Researcher: The target is a MIP18 family-like domain-containing protein from the Bacteroidota/Chlorobiota group: MAKIDQLNETEQDILEIIKTVPDPEVSVNIVDLGLIYEVDHNEEDKQIHVIMTLSARGCPVGDTILQHVQTVVSNMYPGFHVDVDLVWEPQWTPELITEDGRAQLDGGF

The starting binder is an antibody Fv: VH: QVQLQQSGPRLVRPSQTLSLTCAISGDSVNSKVPVVSWIRQSPSRGLEWLGRTVIAWDVTNYYAVSVKSRITVNPDTSRNQFTLQLNSVTPEDTALYYCAREIYRMLTQEYREYWGQGTLVTVSS VL: QSALTQPASVSGSPGQSITISCTGTSSNIGDYDVVSWYQQHPDKAPKVLLYDVSKRTSGVSSRFSGSKSGNTASLTISGLQAEDQADYHCSSLAKRNVWVFGGGTKLTVL

In silico complex, binder last:
Amino acid sequence: MAKIDQLNETEQDILEIIKTVPDPEVSVNIVDLGLIYEVDHNEEDKQIHVIMTLSARGCPVGDTILQHVQTVVSNMYPGFHVDVDLVWEPQWTPELITEDGRAQLDGGF
Amino acid sequence: QVQLQQSGPRLVRPSQTLSLTCAISGDSVNSKVPVVSWIRQSPSRGLEWLGRTVIAWDVTNYYAVSVKSRITVNPDTSRNQFTLQLNSVTPEDTALYYCAREIYRMLTQEYREYWGQGTLVTVSS
Amino acid sequence: QSALTQPASVSGSPGQSITISCTGTSSNIGDYDVVSWYQQHPDKAPKVLLYDVSKRTSGVSSRFSGSKSGNTASLTISGLQAEDQADYHCSSLAKRNVWVFGGGTKLTVL
């Protein structure tokens, strides 16, 4: 995920805020599950753009997750226009789970 | 194994409320995100999706436009049950009613649906 | 009547391949890739075969495959067997977070 590997300092801070959003089925945050693909911050235009995916197209909790991401980022960046966009390419696989996410899953949390 | 047991009356008079209960066993409501749908089937209409209840921190209900003014689904997570109420029924509500439980396992990417046995409800005077 | 259009019946001989179509609109099949296919034997509840257009549920034979082009989804059954004789239904996500079904297709294996 090239964009996630190229975040500036502010975008990294936004990513840490998104880590407060858990997946309702799996007790691991959605960043460590590999669901966040890109974070773009434009201070001049007062815009934040989050590009993310879900584990399945018909995911029943998708709306809930996207709204939580919108809410937590908007609360920390008042005055910004926050867009959270759902994409399906590249397709999510369990390989995208981070080392920390995998450790939480293997540790029986 | 996950099993869905349906209960409720088989005969309902026009203008009354149809009430059906779906009890889920072998699957804890608290262990996963409950997703339960109601579907009915008749010779004239085929399968018809009525609604879907999703419990992910909060309860969210989605209802088909055709019944939205008359339908309510009430979850009881302590009993692992979902109750459908359809008000002001007419003979056109005569159908075989199903509940279904959707389960998607993110880590294994497995999807399953478990359906109840069906309850034939006749609306007639 | 039904939001999704399926042929009323299809027939085939053992060993043949058959395809069942499910045609909707841009507001359901066209805009979403959330199509399911169900097999229903007499006096039984429907059983999901495919979800998200082409993904098979666990235990479903690879003889069942799904695809989508524009507003039409398709179920293909290869190597037709007598036990495949059943009713087949499609469903799709539609706008405003509702789901719609096709009218069903009766498959006869001759």
């Amino acid at each position: 995920m090239a964009k996630i590997d190229q975040l500036n300092e502010t975008e990294q801070d936004i990513l840490e805020i998104i880590k407060t959003v858990p997946d309702p089925e799996v007790s691991v945050n959605i960043v460590d599950l590999g669901l966040i693909y890109e974070v773009d911050h434009n201070e001049e235009d007062k815009q934040i753009h989050v590009i993310m995916t879900l584990s399945a197209r018909g995911c029943p909790v998708g709306d809930t997750i996207l709204q939580h991401v919108q809410t937590v980022v908007s609360n920390m960046y008042p005055g910004f226009h926050v867009d959270v966009d759902l994409v399906w390419e590249p397709q999510w696989t369990p390989e995208l789970i981070t080392e920390d996410g995998r450790a939480q899953l293997d540790g029986g949390f | 194994q996950v099993q869905l047991q349906q209960s409720g009356p088989r005969l309902v008079r026009p203008s009354q409320t149809l009430s059906l209960t779906c009890a889920i066993s072998g699957d804890s409501v608290n262990s996963k995100v409950p997703v339960v749908s109601w579907i009915r089937q008749s010779p004239s209409r085929g399968l018809e999706w009525l609604g879907r209840t999703v419990i992910a921190w909060d309860v969210t209900n989605y209802y088909a436009v055709s019944v939205k003014s008359r339908i309510t689904v009430n979850p009881d997570t302590s009993r692992n049950q979902f109750t459908l109420q359809l008000n002001s029924v007419t003979p056109e509500d005569t159908a075989l009613y199903y509940c279904a439980r959707e389960i998607y396992r993110m880590l294994t990417q497995e999807y399953r649906e478990y359906w109840g046995q069906g309850t034939l409800v006749t609306v007639s005077s | 009547q039904s939001a999704l259009t399926q042929p009323a019946s299809v027939s085939g001989s053992p060993g043949q391949s058959i395809t069942i179509s499910c045609t909707g609109t841009s507001s359901n099949i066209g805009d979403y890739d959330v199509v399911s296919w169900y097999q229903q034997h007499p006096d039984k509840a429907p059983k999901v075969l495919l979800y998200d257009v082409s993904k098979r549920t666990s235990g479903v034979s690879s003889r069942f495959s799904g695809s989508k082009s524009g507003n039409t989804a398709s179920l293909t059954i290869s190597g037709l067997q007598a036990e495949d004789q059943a009713d087949y239904h499609c469903s799709s996500l539609a706008k405003r977070n509702v789901w719609v079904f096709g009218g069903g297709t009766k498959l006869t294996v001759l």

Where do they meet?

Modeller: The structures and all effects on binding are computer predictions, not measurements. H: and L: mark the binder's heavy and light chains, target residues have no prefix, and numbering is sequential along each chain.

The site centres on two target loops, P22 to S27 and S55 to V61. CDR-H1 and CDR-H2 cover P24, P60 and V61, CDR-H3 reaches a hydrophobic patch around L33 and W92, and the light chain meets R57.

Researcher: What happens with H:V33L and L:V34L?

Modeller: H:V33 touches P24, E25 and V61, while L:V34 touches R57 and G58. The candidate is predicted to be deleterious. Both leucines keep those partners, but H:A56 loses V61 and H:M106 loses L35. The extra bulk may shift the fit.

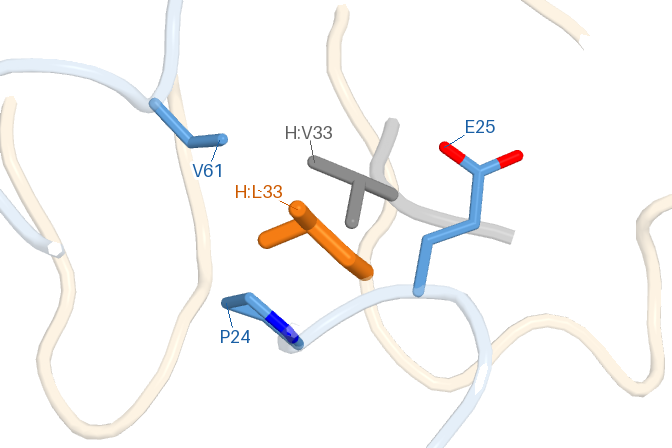
H:V33L beside P24, E25 and V61, with the old side chain gray, the new one orange and target residues blue. The close-ups each come from a single predicted structure, whose polar contacts are dashed; the text goes by what most predictions agree on, which may be fewer bonds.

Researcher: And H:W57Y with H:M106K?

Modeller: H:W57, in CDR-H2, lies against P22, P24 and T64. H:M106, in CDR-H3, sits among V26, L33, L35, S55 and W92. The predicted effect is neutral, so the parent sequence stays. Tyrosine keeps the tryptophan's partners and hydrogen-bonds to the P22 backbone. Lysine gives up V26, L33 and L35 but forms salt bridges with D23 and E25, which may compensate.

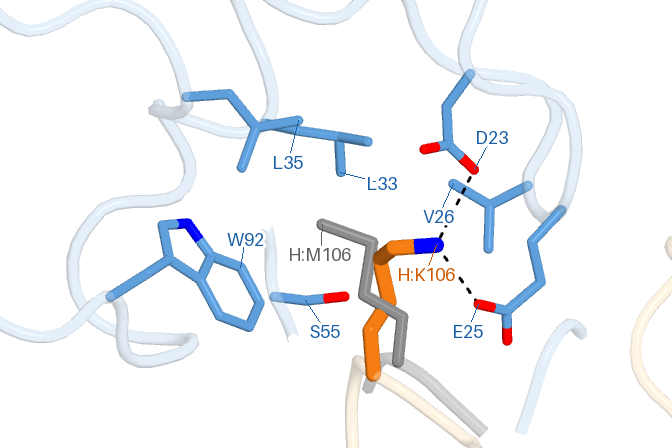
H:M106K among D23, E25, V26, L33, L35, S55 and W92.

Researcher: What about H:P34I and L:A94V?

Modeller: These residues, in CDR-H1 and CDR-L3, have no stable contact with the target. The pair is predicted to be beneficial and enters the parent sequence. Neither new residue engages the target, but the neighbouring H:V33 gains a backbone hydrogen bond to E25. Removing proline may let the loop adjust, though either change could be responsible.

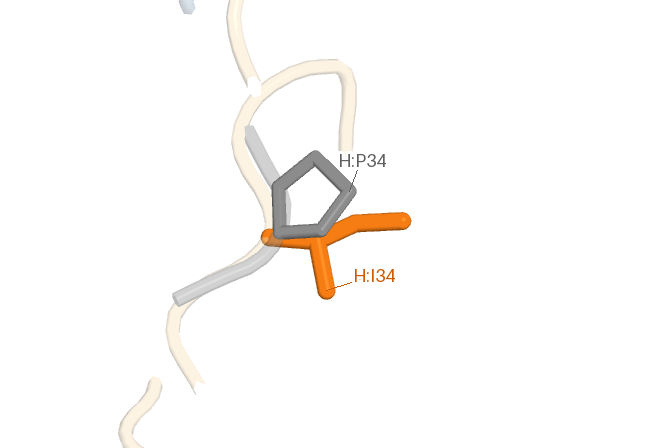
H:P34I, with no target residue close enough to draw.

Researcher: How do H:Q109M and L:N97F fare?

Modeller: H:Q109, in CDR-H3, touches P94. L:N97, in CDR-L3, rests against P60 and hydrogen-bonds to its backbone. Together the changes are predicted to be deleterious. Methionine keeps P94, while phenylalanine meets D63 instead of P60. Its ring cannot replace the amide's hydrogen bond, a plausible cost.

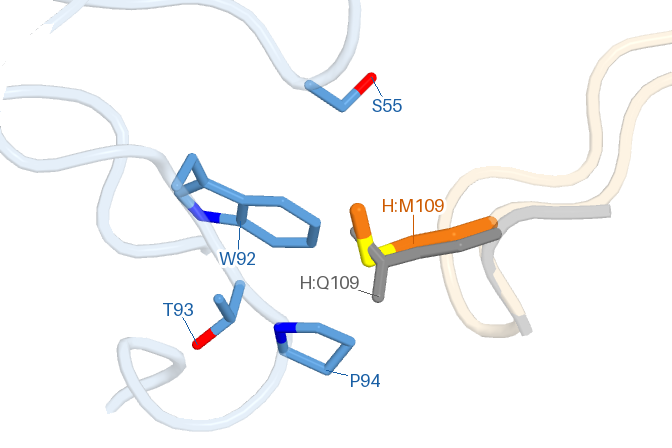
H:Q109M near S55, W92, T93 and P94.

Researcher: What about H:M106I with H:Q109G?

Modeller: The methionine contacts V26, L33, S55 and W92, and the glutamine contacts P94. This candidate is predicted to be deleterious. Isoleucine meets D23 and C59 and makes a backbone hydrogen bond to S55, but leaves the hydrophobic patch, while glycine loses P94. A shorter, branched side chain probably lacks the reach, and glycine may loosen the loop.

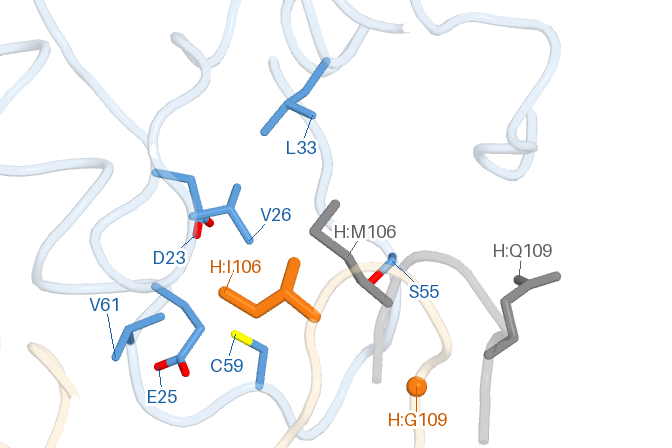
H:M106I and H:Q109G with D23, E25, V26, L33, S55, C59 and V61.

Researcher: And H:R105N with H:M106Y?

Modeller: H:R105 forms a salt bridge with E25, beside the methionine's hydrophobic patch. The prediction is deleterious. Asparagine loses the bridge, and tyrosine retains only S55. The ring may fit poorly where a flexible chain can settle, although the lost charge could matter as much.

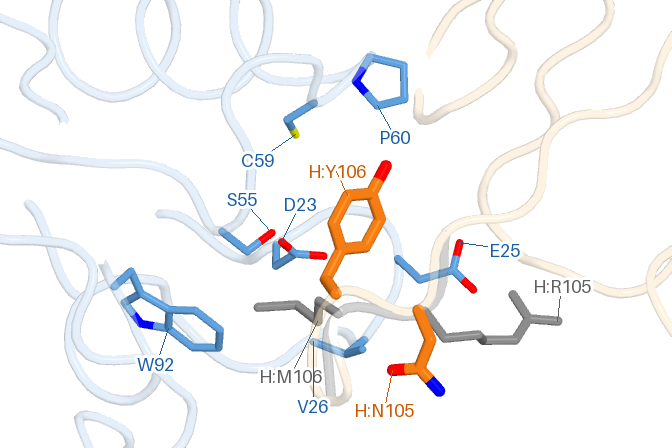
H:R105N and H:M106Y with D23, E25, V26, S55, C59, P60 and W92.

Researcher: What do H:Y104F and L:D33L do?

Modeller: H:Y104, in CDR-H3, touches S55 and A56 and hydrogen-bonds to the S55 backbone. L:D33, in CDR-L1, forms a salt bridge with R57. The pair is predicted to be neutral and is not kept. Phenylalanine retains A56 and leucine still touches R57, but both polar bonds disappear. New hydrogen bonds from H:Y62 to D63 and H:Q109 to the S55 backbone may offset that.

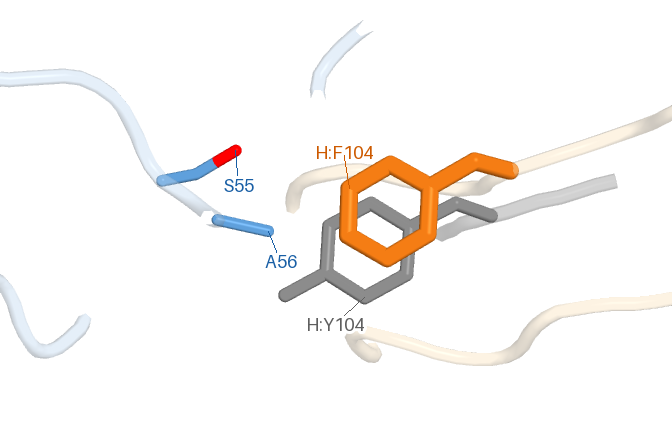
H:Y104F beside S55 and A56.

Researcher: How about H:W57M and L:N97M?

Modeller: The tryptophan now spans P22, P24, T64 and H68, and the asparagine bonds to the P60 backbone. Replacing both is predicted to be deleterious. H:M57 makes no lasting contact, and L:M97 touches P60 without the hydrogen bond. Since tyrosine preserves the contacts of H:W57, that surface seems to suit a broad aromatic ring.

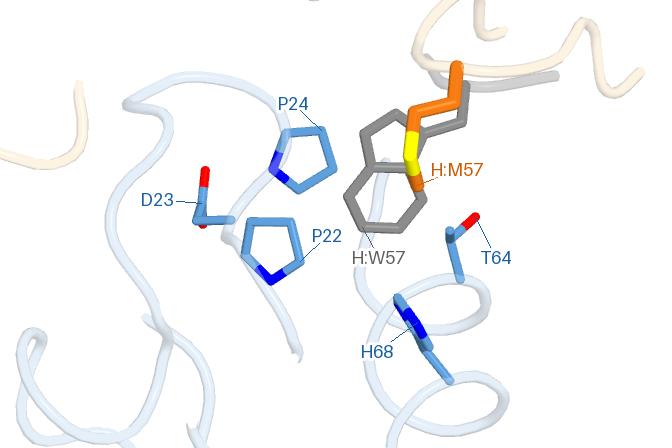
H:W57M near P22, D23, P24, T64 and H68.

Researcher: And L:T57P with L:L93E?

Modeller: Neither residue, in CDR-L2 and CDR-L3 respectively, consistently touches the target. The candidate is predicted to be neutral, leaving the parent sequence unchanged. Proline stays clear and glutamate only grazes G58, probably too little to matter.

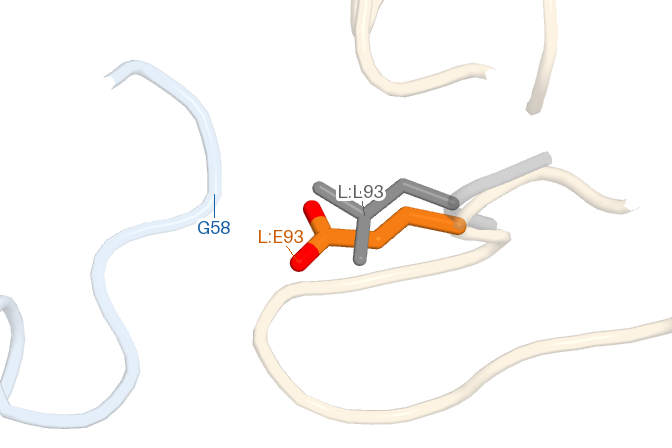
L:L93E beside G58.

Researcher: What about H:E113S with L:T57P?

Modeller: H:E113, in CDR-H3, lacks a regular target partner, as does L:T57. This pair is predicted to be beneficial, and both changes carry forward. Neither new residue makes steady contact. Elsewhere, H:Y62 hydrogen-bonds to D63, H:Y104 trades S55 for P60, and the backbone bond to E25 passes from H:V33 to H:M106. The effect seems indirect, and the contacts do not reveal its cause.

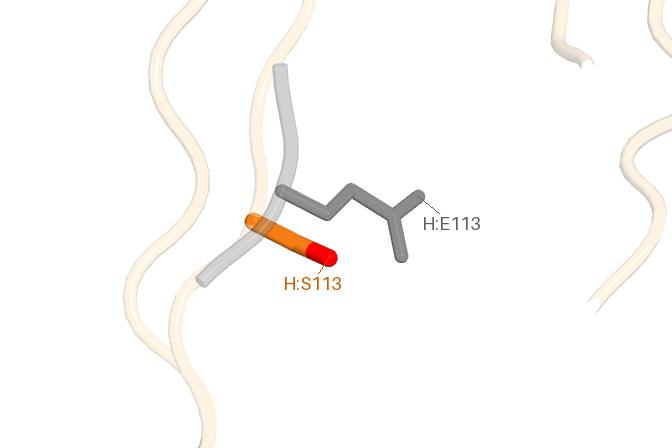
H:E113S, with no target residue close enough to draw.

Researcher: How do H:A56F and H:Y104N fare?

Modeller: H:A56, in CDR-H2, touches P24, and H:Y104 lies against P60. The candidate is predicted to be strongly deleterious. Phenylalanine adds V61 and T64, but H:W57 loses P24 and H:K32 loses a hydrogen bond to S27. Asparagine still reaches P60. The new ring may crowd its neighbour, while the small amide probably covers proline less well than tyrosine does.

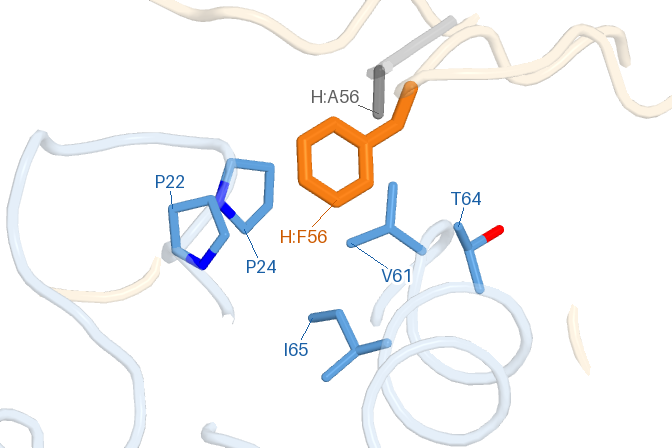
H:A56F near P22, P24, V61, T64 and I65.

Researcher: What happens with H:T60N, H:R112F and L:K95E?

Modeller: They sit in CDR-H2, CDR-H3 and CDR-L3, and none of the old residues holds a target contact. The combination is predicted to be beneficial and becomes the parent sequence. H:N60 hydrogen-bonds to T64, as does nearby H:D58, and H:Y62 settles against D63. The other two new residues stay off the interface. Better polar pairing with this helix is a likely reason, but no single change can take the credit.

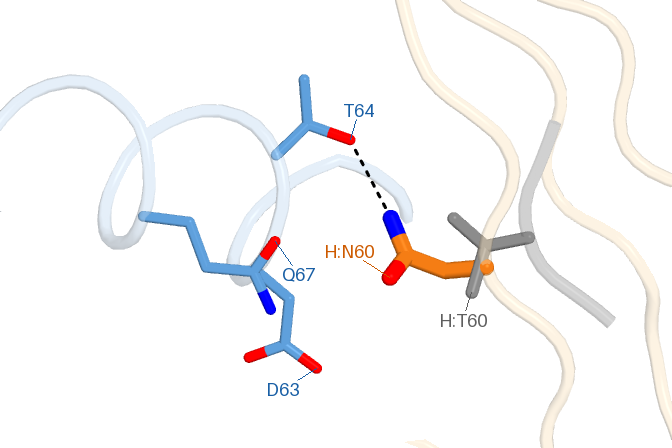
H:T60N beside D63, T64 and Q67.

Researcher: And H:K32L, H:Y104K and L:V34N?

Modeller: H:K32, in CDR-H1, hydrogen-bonds to S27, H:Y104 covers C59 and P60, and L:V34 brushes R57 and G58. Their replacement is predicted to be strongly deleterious. Leucine meets P24 and E25 instead, lysine touches E25 and P60, and asparagine remains marginal. H:M106 loses L33, S55 and W92, suggesting that CDR-H3 is pulled out of place.

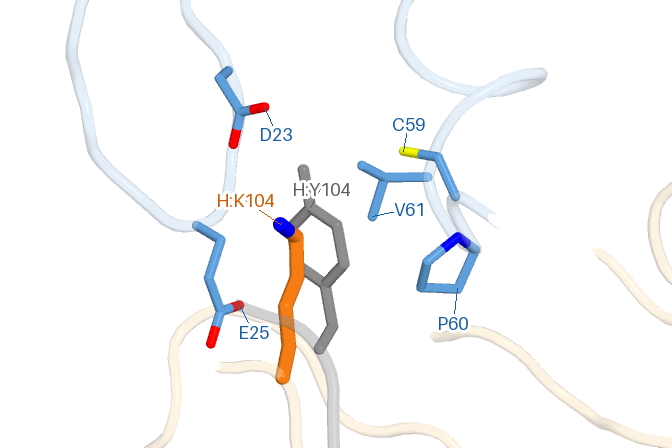
H:Y104K with D23, E25, C59, P60 and V61.

Researcher: What about H:W57K, H:N60S and H:Y104H?

Modeller: The tryptophan covers P22, P24, T64 and H68, the asparagine bonds to T64, and the tyrosine contacts C59 and P60. A strongly deleterious effect is predicted. Lysine and serine both disengage, and H:D58 loses T64 too, while histidine touches E25 and P60. Losing so much CDR-H2 contact probably matters, and the more polar histidine ring may add to the cost.

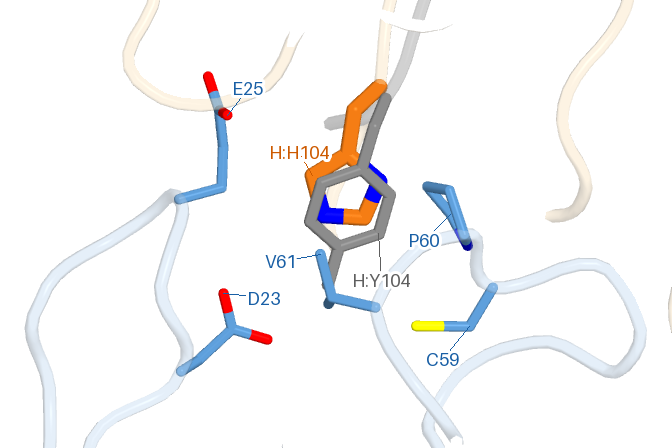
H:Y104H with D23, E25, C59, P60 and V61.

Researcher: How about H:V54M with L:Y32W?

Modeller: H:V54, in CDR-H2, touches P60, and L:Y32, in CDR-L1, lies along R57. The pair is predicted to be deleterious. Methionine adds V61, but tryptophan only skims R57. Although L:D33 gains a salt bridge with R57, H:D58 and H:N60 lose their hydrogen bonds to T64. The larger side chains may push CDR-H2 away from the helix.

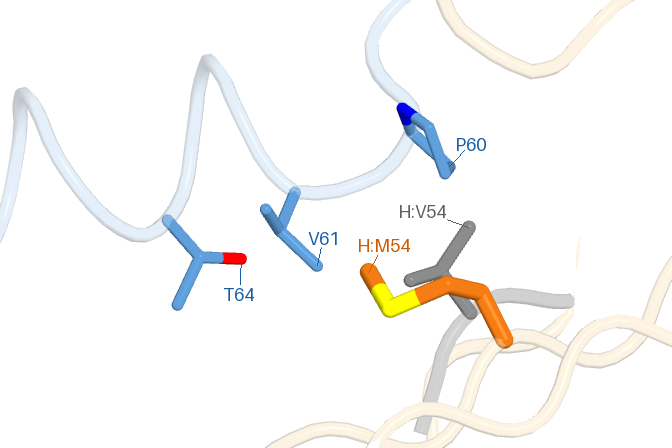
H:V54M near P60, V61 and T64.

Researcher: Which design is best overall?

Modeller: It carries H:P34I, H:T60N, H:R112F, H:E113S, L:T57P, L:A94V and L:K95E. It is predicted to be far better than the start, with a confidently modelled interface.

Its sequence is: VH: QVQLQQSGPRLVRPSQTLSLTCAISGDSVNSKVIVVSWIRQSPSRGLEWLGRTVIAWDVNNYYAVSVKSRITVNPDTSRNQFTLQLNSVTPEDTALYYCAREIYRMLTQEYFSYWGQGTLVTVSS VL: QSALTQPASVSGSPGQSITISCTGTSSNIGDYDVVSWYQQHPDKAPKVLLYDVSKRPSGVSSRFSGSKSGNTASLTISGLQAEDQADYHCSSLVERNVWVFGGGTKLTVL

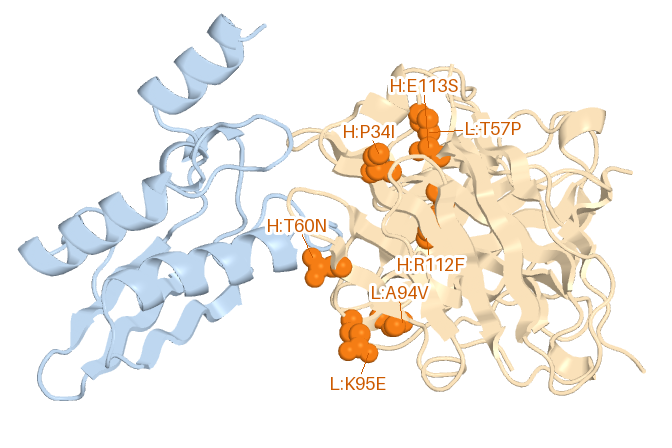
The final complex, with the target pale blue, the binder pale orange and changed side chains as orange spheres.

Researcher: What does this target want from a binder?

Modeller: The predictions favor aromatic rings against its prolines: H:W57, or perhaps tyrosine, over P22 and P24, and H:Y104 against P60, where phenylalanine is tolerated in an earlier parent sequence. Around them, they favor the small hydrophobic side chains of H:V33, H:V54 and H:A56. The patch at L33, L35 and W92 suits the long, flexible H:M106, with lysine a possible alternative that pairs with nearby D23 and E25.

On the helix, they favor polar partners: H:D58 and H:N60 for T64, and H:Y62 and the positively charged L:R96 for D63. Positions outside the interface also deserve attention, since every retained change replaces a residue without stable target contact.

Because the changes come in groups, each preference is an inference. With that caution, the predictions argue against enlarging the small contact residues, putting branched or aromatic side chains in place of H:M106, removing the ring at H:W57, or replacing H:Y104 with asparagine, lysine or histidine.